Engineer: The target is a DUF2750 domain-containing protein from Gammaproteobacteria: MTYDPTFDQTRLDQLADQCLADNTGTGKVIFLSDDEDNRLELTSWRFEDEEAKARLMKSDFKLYLLELLDTLLVYRAQHKQPNASRGVVSVCKNQMTVQWVSRAEAERLRDL

The starting design is an 89-residue minibinder: KTLEEQVLSLIRNYRPRDEKQYRKAVRIGGIFLRDTLREQLEEEGVEEGVEEKVERREEELERRMEREYRKVMKDKKPPLFPLFEVPEQ

Predicted structure:
């Protein structure tokens, strides 16, 4: 019922502790919801190091992050927070953060 | 191990307990397959028919996921991987 402003970061930290390491590298995961149901629809993975990206993409991390992102989208929409349909996860070594963005910003980031 | 086999192990380990959890697993598995297959096809230089290939494999995968879900429903084993859940307030 009450919005928890730490909801996203607490869960990202848990996943990072389980799955990320100092050699993960630096990257971004752009994600968007379905316009109809606020559920995860699409991701785009942008990493500086292709070998680090390949390791993450073949590991359980990808599946777990996708599940988490679907959960974050549902929670944010449920609590009517702004920009509830898309965001960017920044990955740096063993840490992650999320920034919720407008549709136009998300599309601009995917084009880069 | 194929992409389909990775997704099917998600059903075996995640162990969806009802239709809602199953639909979540299907959605996540579909996103995984689409993203990974598109990247693999791009690396191979495939430029045409990508969306058709992706859709066809995703449809076939969903049928296999449904069979696996029915097996998992019969044995009530606990999940091997935790679900992230939205808390009820």
């Amino acid at each position: 019922m009450t919005y928890d402003p730490t909801f996203d970061q607490t869960r990202l930290d848990q996943l990072a502790d389980q799955c990320l390491a100092d050699n993960t590298g630096t990257g971004k995961v752009i994600f968007l919801s379905d316009d109809e149901d606020n559920r995860l629809e699409l991701t785009s993975w942008r990493f500086e190091d292709e070998e680090a990206k390949a390791r993450l993409m073949k590991s359980d991390f990808k599946l777990y992050l996708l599940e988490l992102l679907d959960t974050l989208l549902v929670y944010r929409a449920q609590h009517k927070q702004p920009n509830a349909s898309r965001g960017v996860v920044s990955v740096c070594k063993n840490q992650m953060t999320v920034q919720w963005v407008s549709r136009a910003e998300a599309e601009r980031l995917r084009d880069l | 191990k194929t992409l389909e086999e990775q997704v099917l192990s998600l059903i075996r380990n995640y162990r969806p307990r009802d239709e809602k959890q199953y639909r979540k697993a299907v959605r996540i598995g579909g996103i995984f397959l689409r993203d990974t297959l598109r990247e693999q096809l791009e690396e191979e230089g495939v430029e045409e028919g990508v969306e058709e290939k992706v859709e066809r494999r995703e449809e076939e995968l969903e049928r296999r996921m449904e069979r696996e879900y029915r097996k998992v429903m019969k044995d009530k084993k606990p999940p091997l991987f935790p679900l992230f859940e939205v808390p009820e307030q």

How does it sit?

Analyst: All structures and outcomes here are computed predictions, so experiments might show something different. The binder's second helix lays I28, I31 and F32 across a patch including target L40, L63 and L66. Binder K24, R27 and E39 form salt bridges with target E67, D37 and K53, respectively. The binder's terminal loop runs along target Y64 to Y75 and reaches target F7.

Engineer: The first round is K24→N + I28→V. The lysine touches target E67, D70 and T71, and the isoleucine target L66 and E67. Does the variant gain or lose predicted affinity?

Analyst: Neither, so the starting design stays. Binder N24 trades the lysine's contacts for a hydrogen bond to target R39, while V28 keeps the isoleucine's partners and adds target D70. Gains may offset losses.

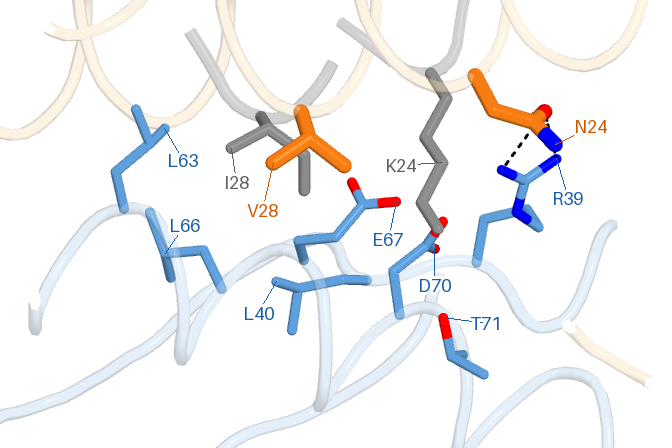
K24→N + I28→V near target R39, L66, E67 and D70, with old side chains gray, new ones orange and target residues blue. Here and below, any dashes link polar atoms that lie close in one sampled model; a bond that most other predictions lack is treated as absent in the text.

Engineer: Binder Q6, in the first helix, grazes target K58. Is predicted binding worse or better with Q6→E?

Analyst: About the same, and the edit is dropped. The glutamate only brushes target L63, probably too peripheral a contact to matter.

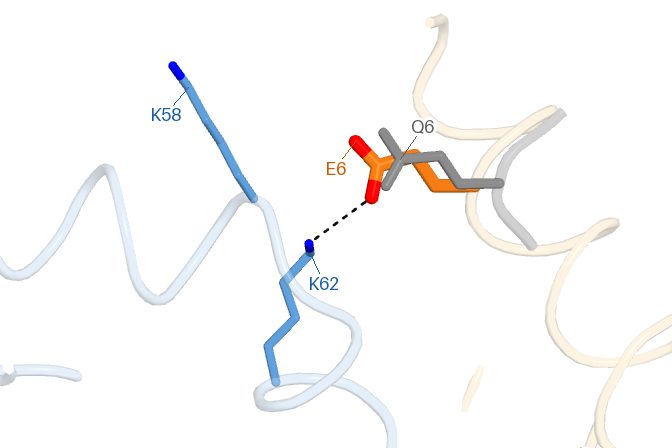
Q6→E with target K58 and K62.

Engineer: In the loop, F81 rests on target Y64, and F84 on target R11, E67, L68 and T71. Would F81→K + F84→S be expected to bind better or worse?

Analyst: Better, making it the best design so far. Binder K81 retains target Y64 and hydrogen-bonds to target Q18. Binder S84 touches target T71 and bonds to target E67 through both backbone and side chain. The added polar contacts may help, though neither edit is isolated.

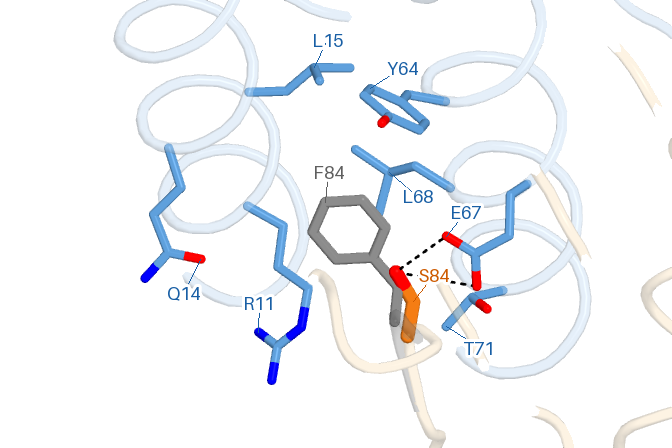
F84→S with target R11, E67, L68 and T71.

Engineer: First-helix Y14 lies against target Y64 and E67, and K81 meets target Q18 and Y64. What does Y14→G + K81→V do to modelled affinity?

Analyst: Raises it, and both edits carry forward. The glycine has no lasting contact, the valine keeps target Y64, and binder L10 now meets target L63. Perhaps the first helix settles more comfortably, but the credit cannot be divided.

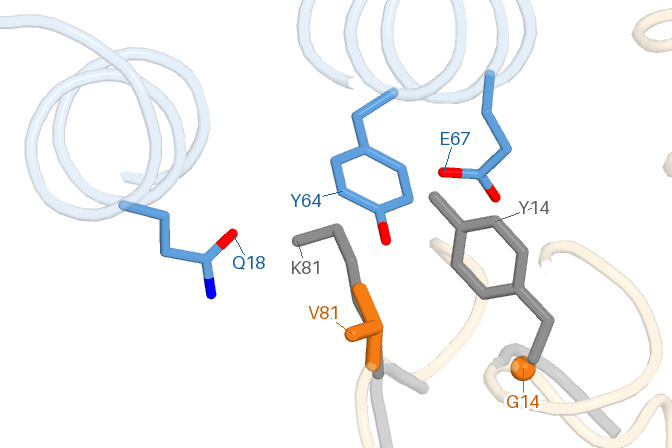
Y14→G + K81→V with target Q18, Y64 and E67.

Engineer: Binder I28 nestles against target L66, E67 and D70, while loop residue E85 skims target F7 and T71. Does I28→K + E85→S help or harm predicted binding?

Analyst: Harms it greatly, and the binder cannot be placed reliably. Burying a charge beside target L66 is a plausible cause, although the serine may contribute.

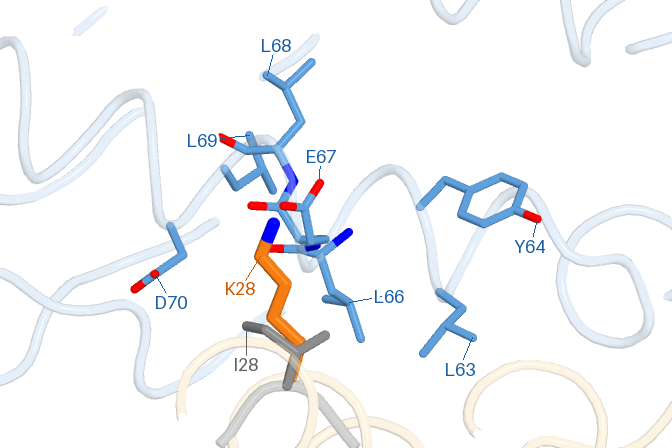
I28→K laid onto the earlier design's pose, with target L66, E67 and D70.

Engineer: The loop's L83 leans on target E67. Is the computed effect of L83→R on affinity positive, negative or null?

Analyst: Negative. The arginine finds no stable partner, binder K24 loses its salt bridge, and binder V81 leaves target Y64. Leucine's nonpolar contact apparently serves better here than an opposite charge.

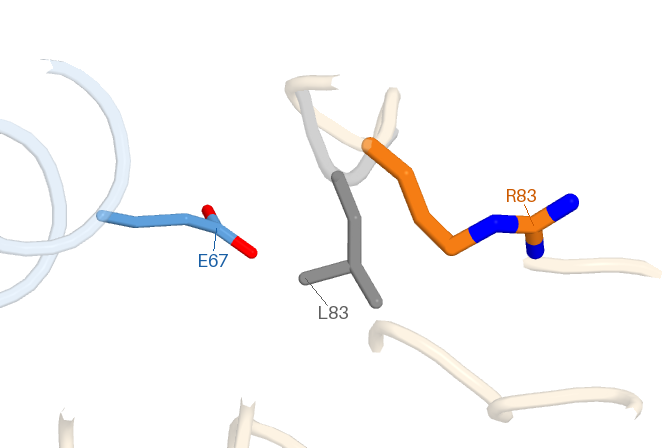
L83→R with target E67.

Engineer: Further along the loop, V86 touches target V74 and Y75. Does V86→L gain or lose predicted affinity?

Analyst: It loses affinity. Leucine keeps target V74 but gives up Y75, suggesting that the shorter valine fits this hydrophobic surface more closely.

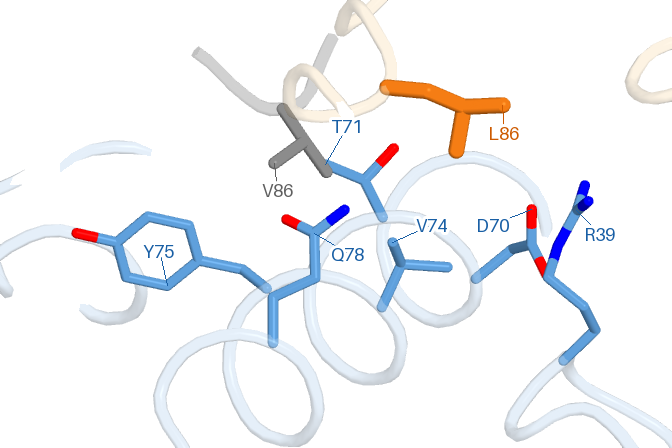
V86→L with target T71, V74 and Y75.

Engineer: Its neighbour P87 sits against target F7 and Y75. Is modelled binding worse or better with P87→L?

Analyst: Far worse. Leucine makes no persistent contact, and binder K24 and S84 lose hydrogen bonds to target E67. Proline's rigid ring probably shapes the loop as well as fitting against the aromatics.

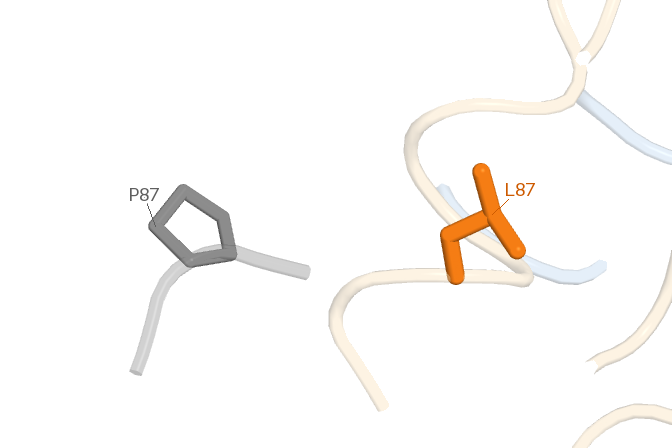
P87→L, with the old binder laid onto the new pose and no target residue near enough to draw.

Engineer: Binder K24 pairs with target E67, touches D70 and hydrogen-bonds to T71. Would K24→H be expected to bind better or worse than the best design so far?

Analyst: Much worse. Histidine hydrogen-bonds to target R39, E67 and D70, but the salt bridge goes, as do loop contacts with target F7, V74 and Y75. Since the asparagine variant tolerates losing that bridge, the ring may be disturbing how the loop sits.

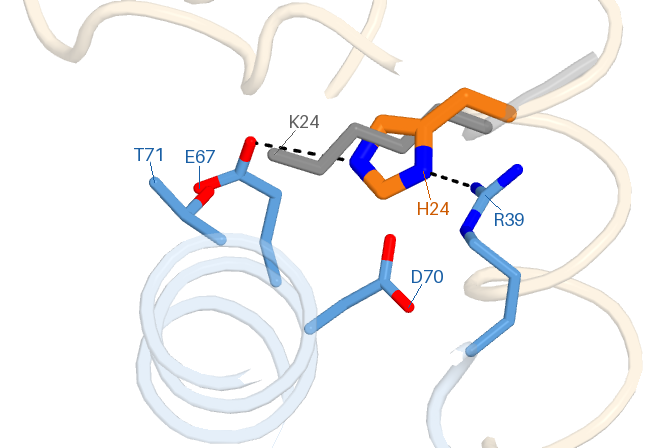
K24→H with target R39, E67, D70 and T71.

Engineer: First-helix N13 hardly reaches target Y64, while I31 covers target L40, E41 and L66. What does N13→I + I31→H do to predicted affinity?

Analyst: Lowers it sharply. Binder I13 has no regular partner. Binder H31 stays among the target's leucines and hydrogen-bonds to target T43 and the E41 backbone. A polar ring may be costly in that greasy site, though the two edits are not separated.

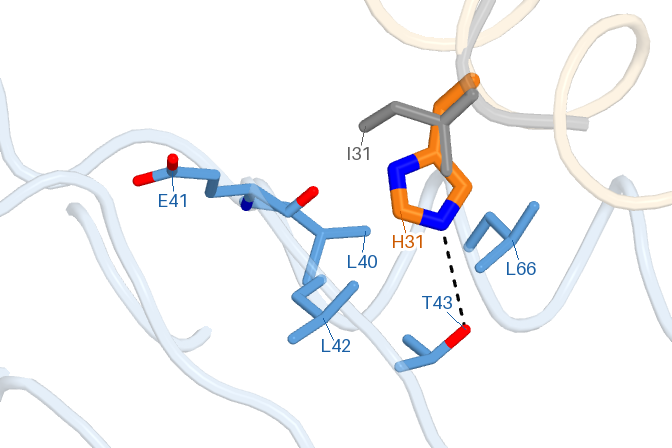
I31→H with target L40, E41, L42, T43 and L66.

Engineer: Binder Q6 now bonds to the backbone of target K58, and I28 still meets target L66, E67 and D70. Does Q6→K + I28→W help or harm computed binding?

Analyst: Harms it badly, with no trustworthy arrangement of the complex. Tryptophan may be too large for a space that accepts isoleucine or valine, but the lysine could share the blame.

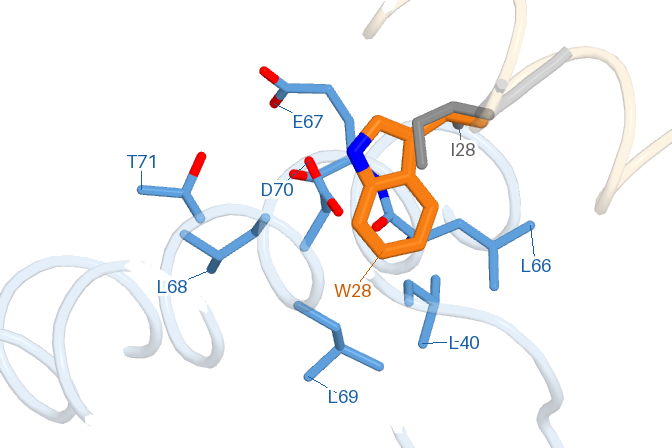
I28→W laid onto the earlier design's pose, with target L40, L66, E67 and D70.

Engineer: On the second helix, D35 now only grazes target T43 and K62. Is the predicted effect of D35→E on affinity positive, negative or null?

Analyst: Positive, and this becomes the best design so far. Glutamate lies against target L42 and T43, hydrogen-bonds to that threonine's backbone and side chain, and forms a salt bridge with target K62. Its extra carbon seems to supply the reach. Binder T36 loses its bond to that lysine, while binder R27 no longer crowds the like-charged target R39.

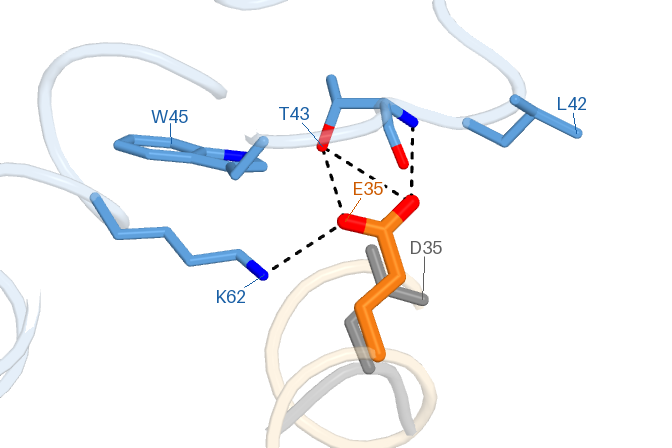
D35→E with target L42, T43, W45 and K62.

Engineer: Binder K24 and S84 both engage target E67 and T71. Does K24→H + S84→F gain or lose modelled affinity?

Analyst: It loses a great deal. Histidine bonds to target R39 and D70 without a salt bridge. Phenylalanine touches target R11, E67 and L68 but lacks serine's side-chain bond, and binder V86 leaves target Y75. Given its earlier result alone, histidine could explain the loss.

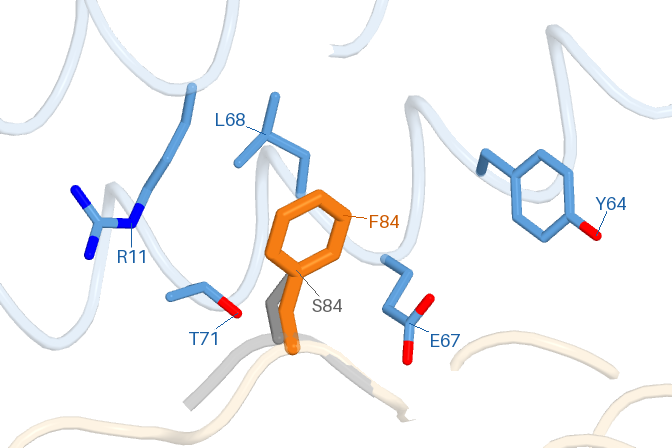
S84→F with target R11, E67, L68 and T71.

Engineer: Second-helix F32 presses against target K62, L63 and L66. Is predicted binding worse or better with F32→D?

Analyst: Far worse. Aspartate scarcely reaches target K62, and binder E39 loses its salt bridge to target K53. A small charged group presumably cannot replace a ring covering leucines.

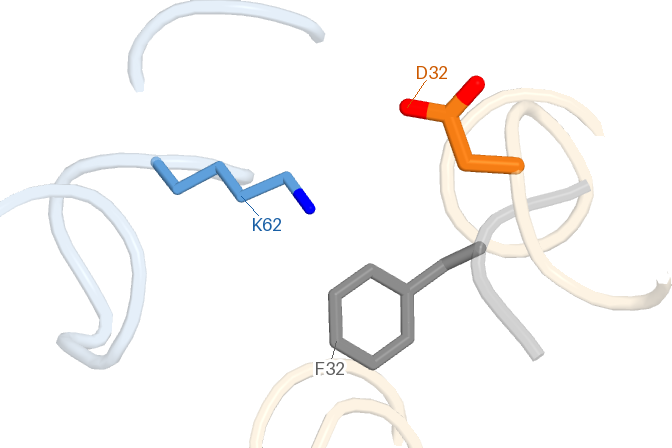
F32→D with target K62, the old binder laid onto the new pose.

Engineer: Binder E39 pairs with target K53, and P87 meets target F7 and Y75. Would E39→T + P87→I be expected to bind better or worse than the best design so far?

Analyst: Worse. Threonine merely brushes target M57, isoleucine holds no contact, and binder K24 and S84 lose bonds to target E67. The missing charge pair, a looser loop or both could be responsible.

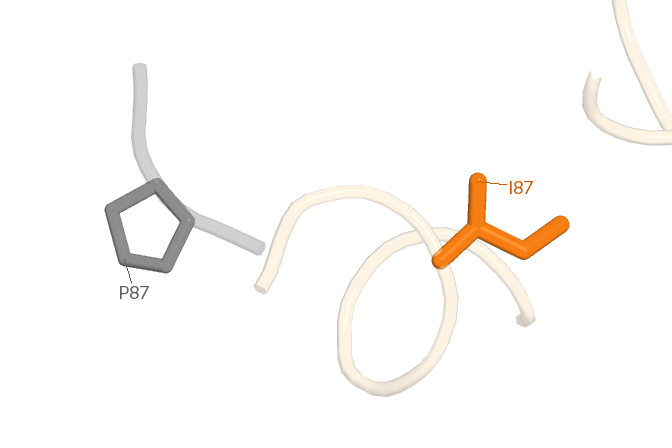
P87→I, with the old binder laid onto the new pose and no target residue near enough to draw.

Engineer: Binder E35 engages target L42, T43 and K62. What does E35→T do to computed affinity?

Analyst: Lowers it. Threonine hydrogen-bonds to target K62, as binder T36 does again, but lacks the salt bridge and the contacts with target L42 and T43. Like aspartate, it appears too short to span the site.

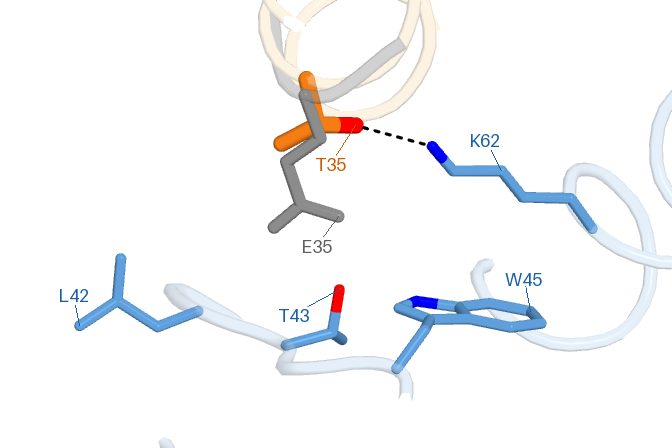
E35→T with target L42, T43, W45 and K62.

Engineer: Which design is best overall?

Analyst: The one with Y14→G + D35→E + F81→V + F84→S, predicted to bind far better than the start, with a confidently modelled interface: KTLEEQVLSLIRNGRPRDEKQYRKAVRIGGIFLRETLREQLEEEGVEEGVEEKVERREEELERRMEREYRKVMKDKKPPLVPLSEVPEQ

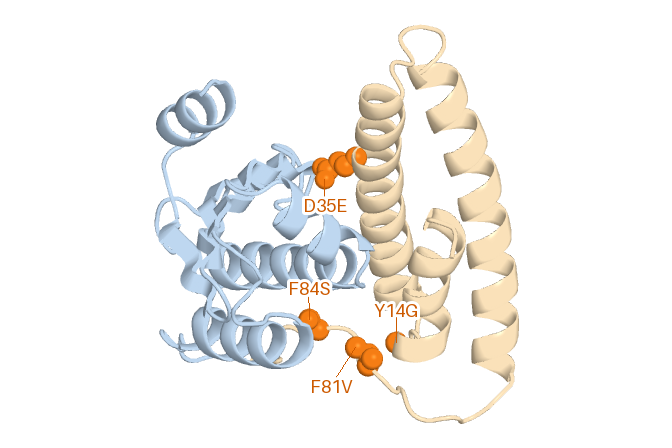
The final complex, with the target pale blue, the binder pale orange and side chains that differ from the start as orange spheres.

Engineer: What does this target want from a binder?

Analyst: The predictions favor a hydrophobic helix face, with binder I28, I31 and F32 over target L40, L63 and L66. Around it they favor long charged side chains: binder K24 for target E67, E35 for target T43 and K62, and possibly E39 for target K53. In the loop they favor compact V86 and rigid P87 against target V74, Y75 and F7. Binder G14, V81 and S84 have support only from paired edits.

They argue against histidine at binder position 24, aspartate at 32, shorter residues at 35, arginine at 83, leucine at 86 and replacing P87. Less certainly, because other edits accompany them, they also disfavor charge or bulk at 28 and a polar ring at 31.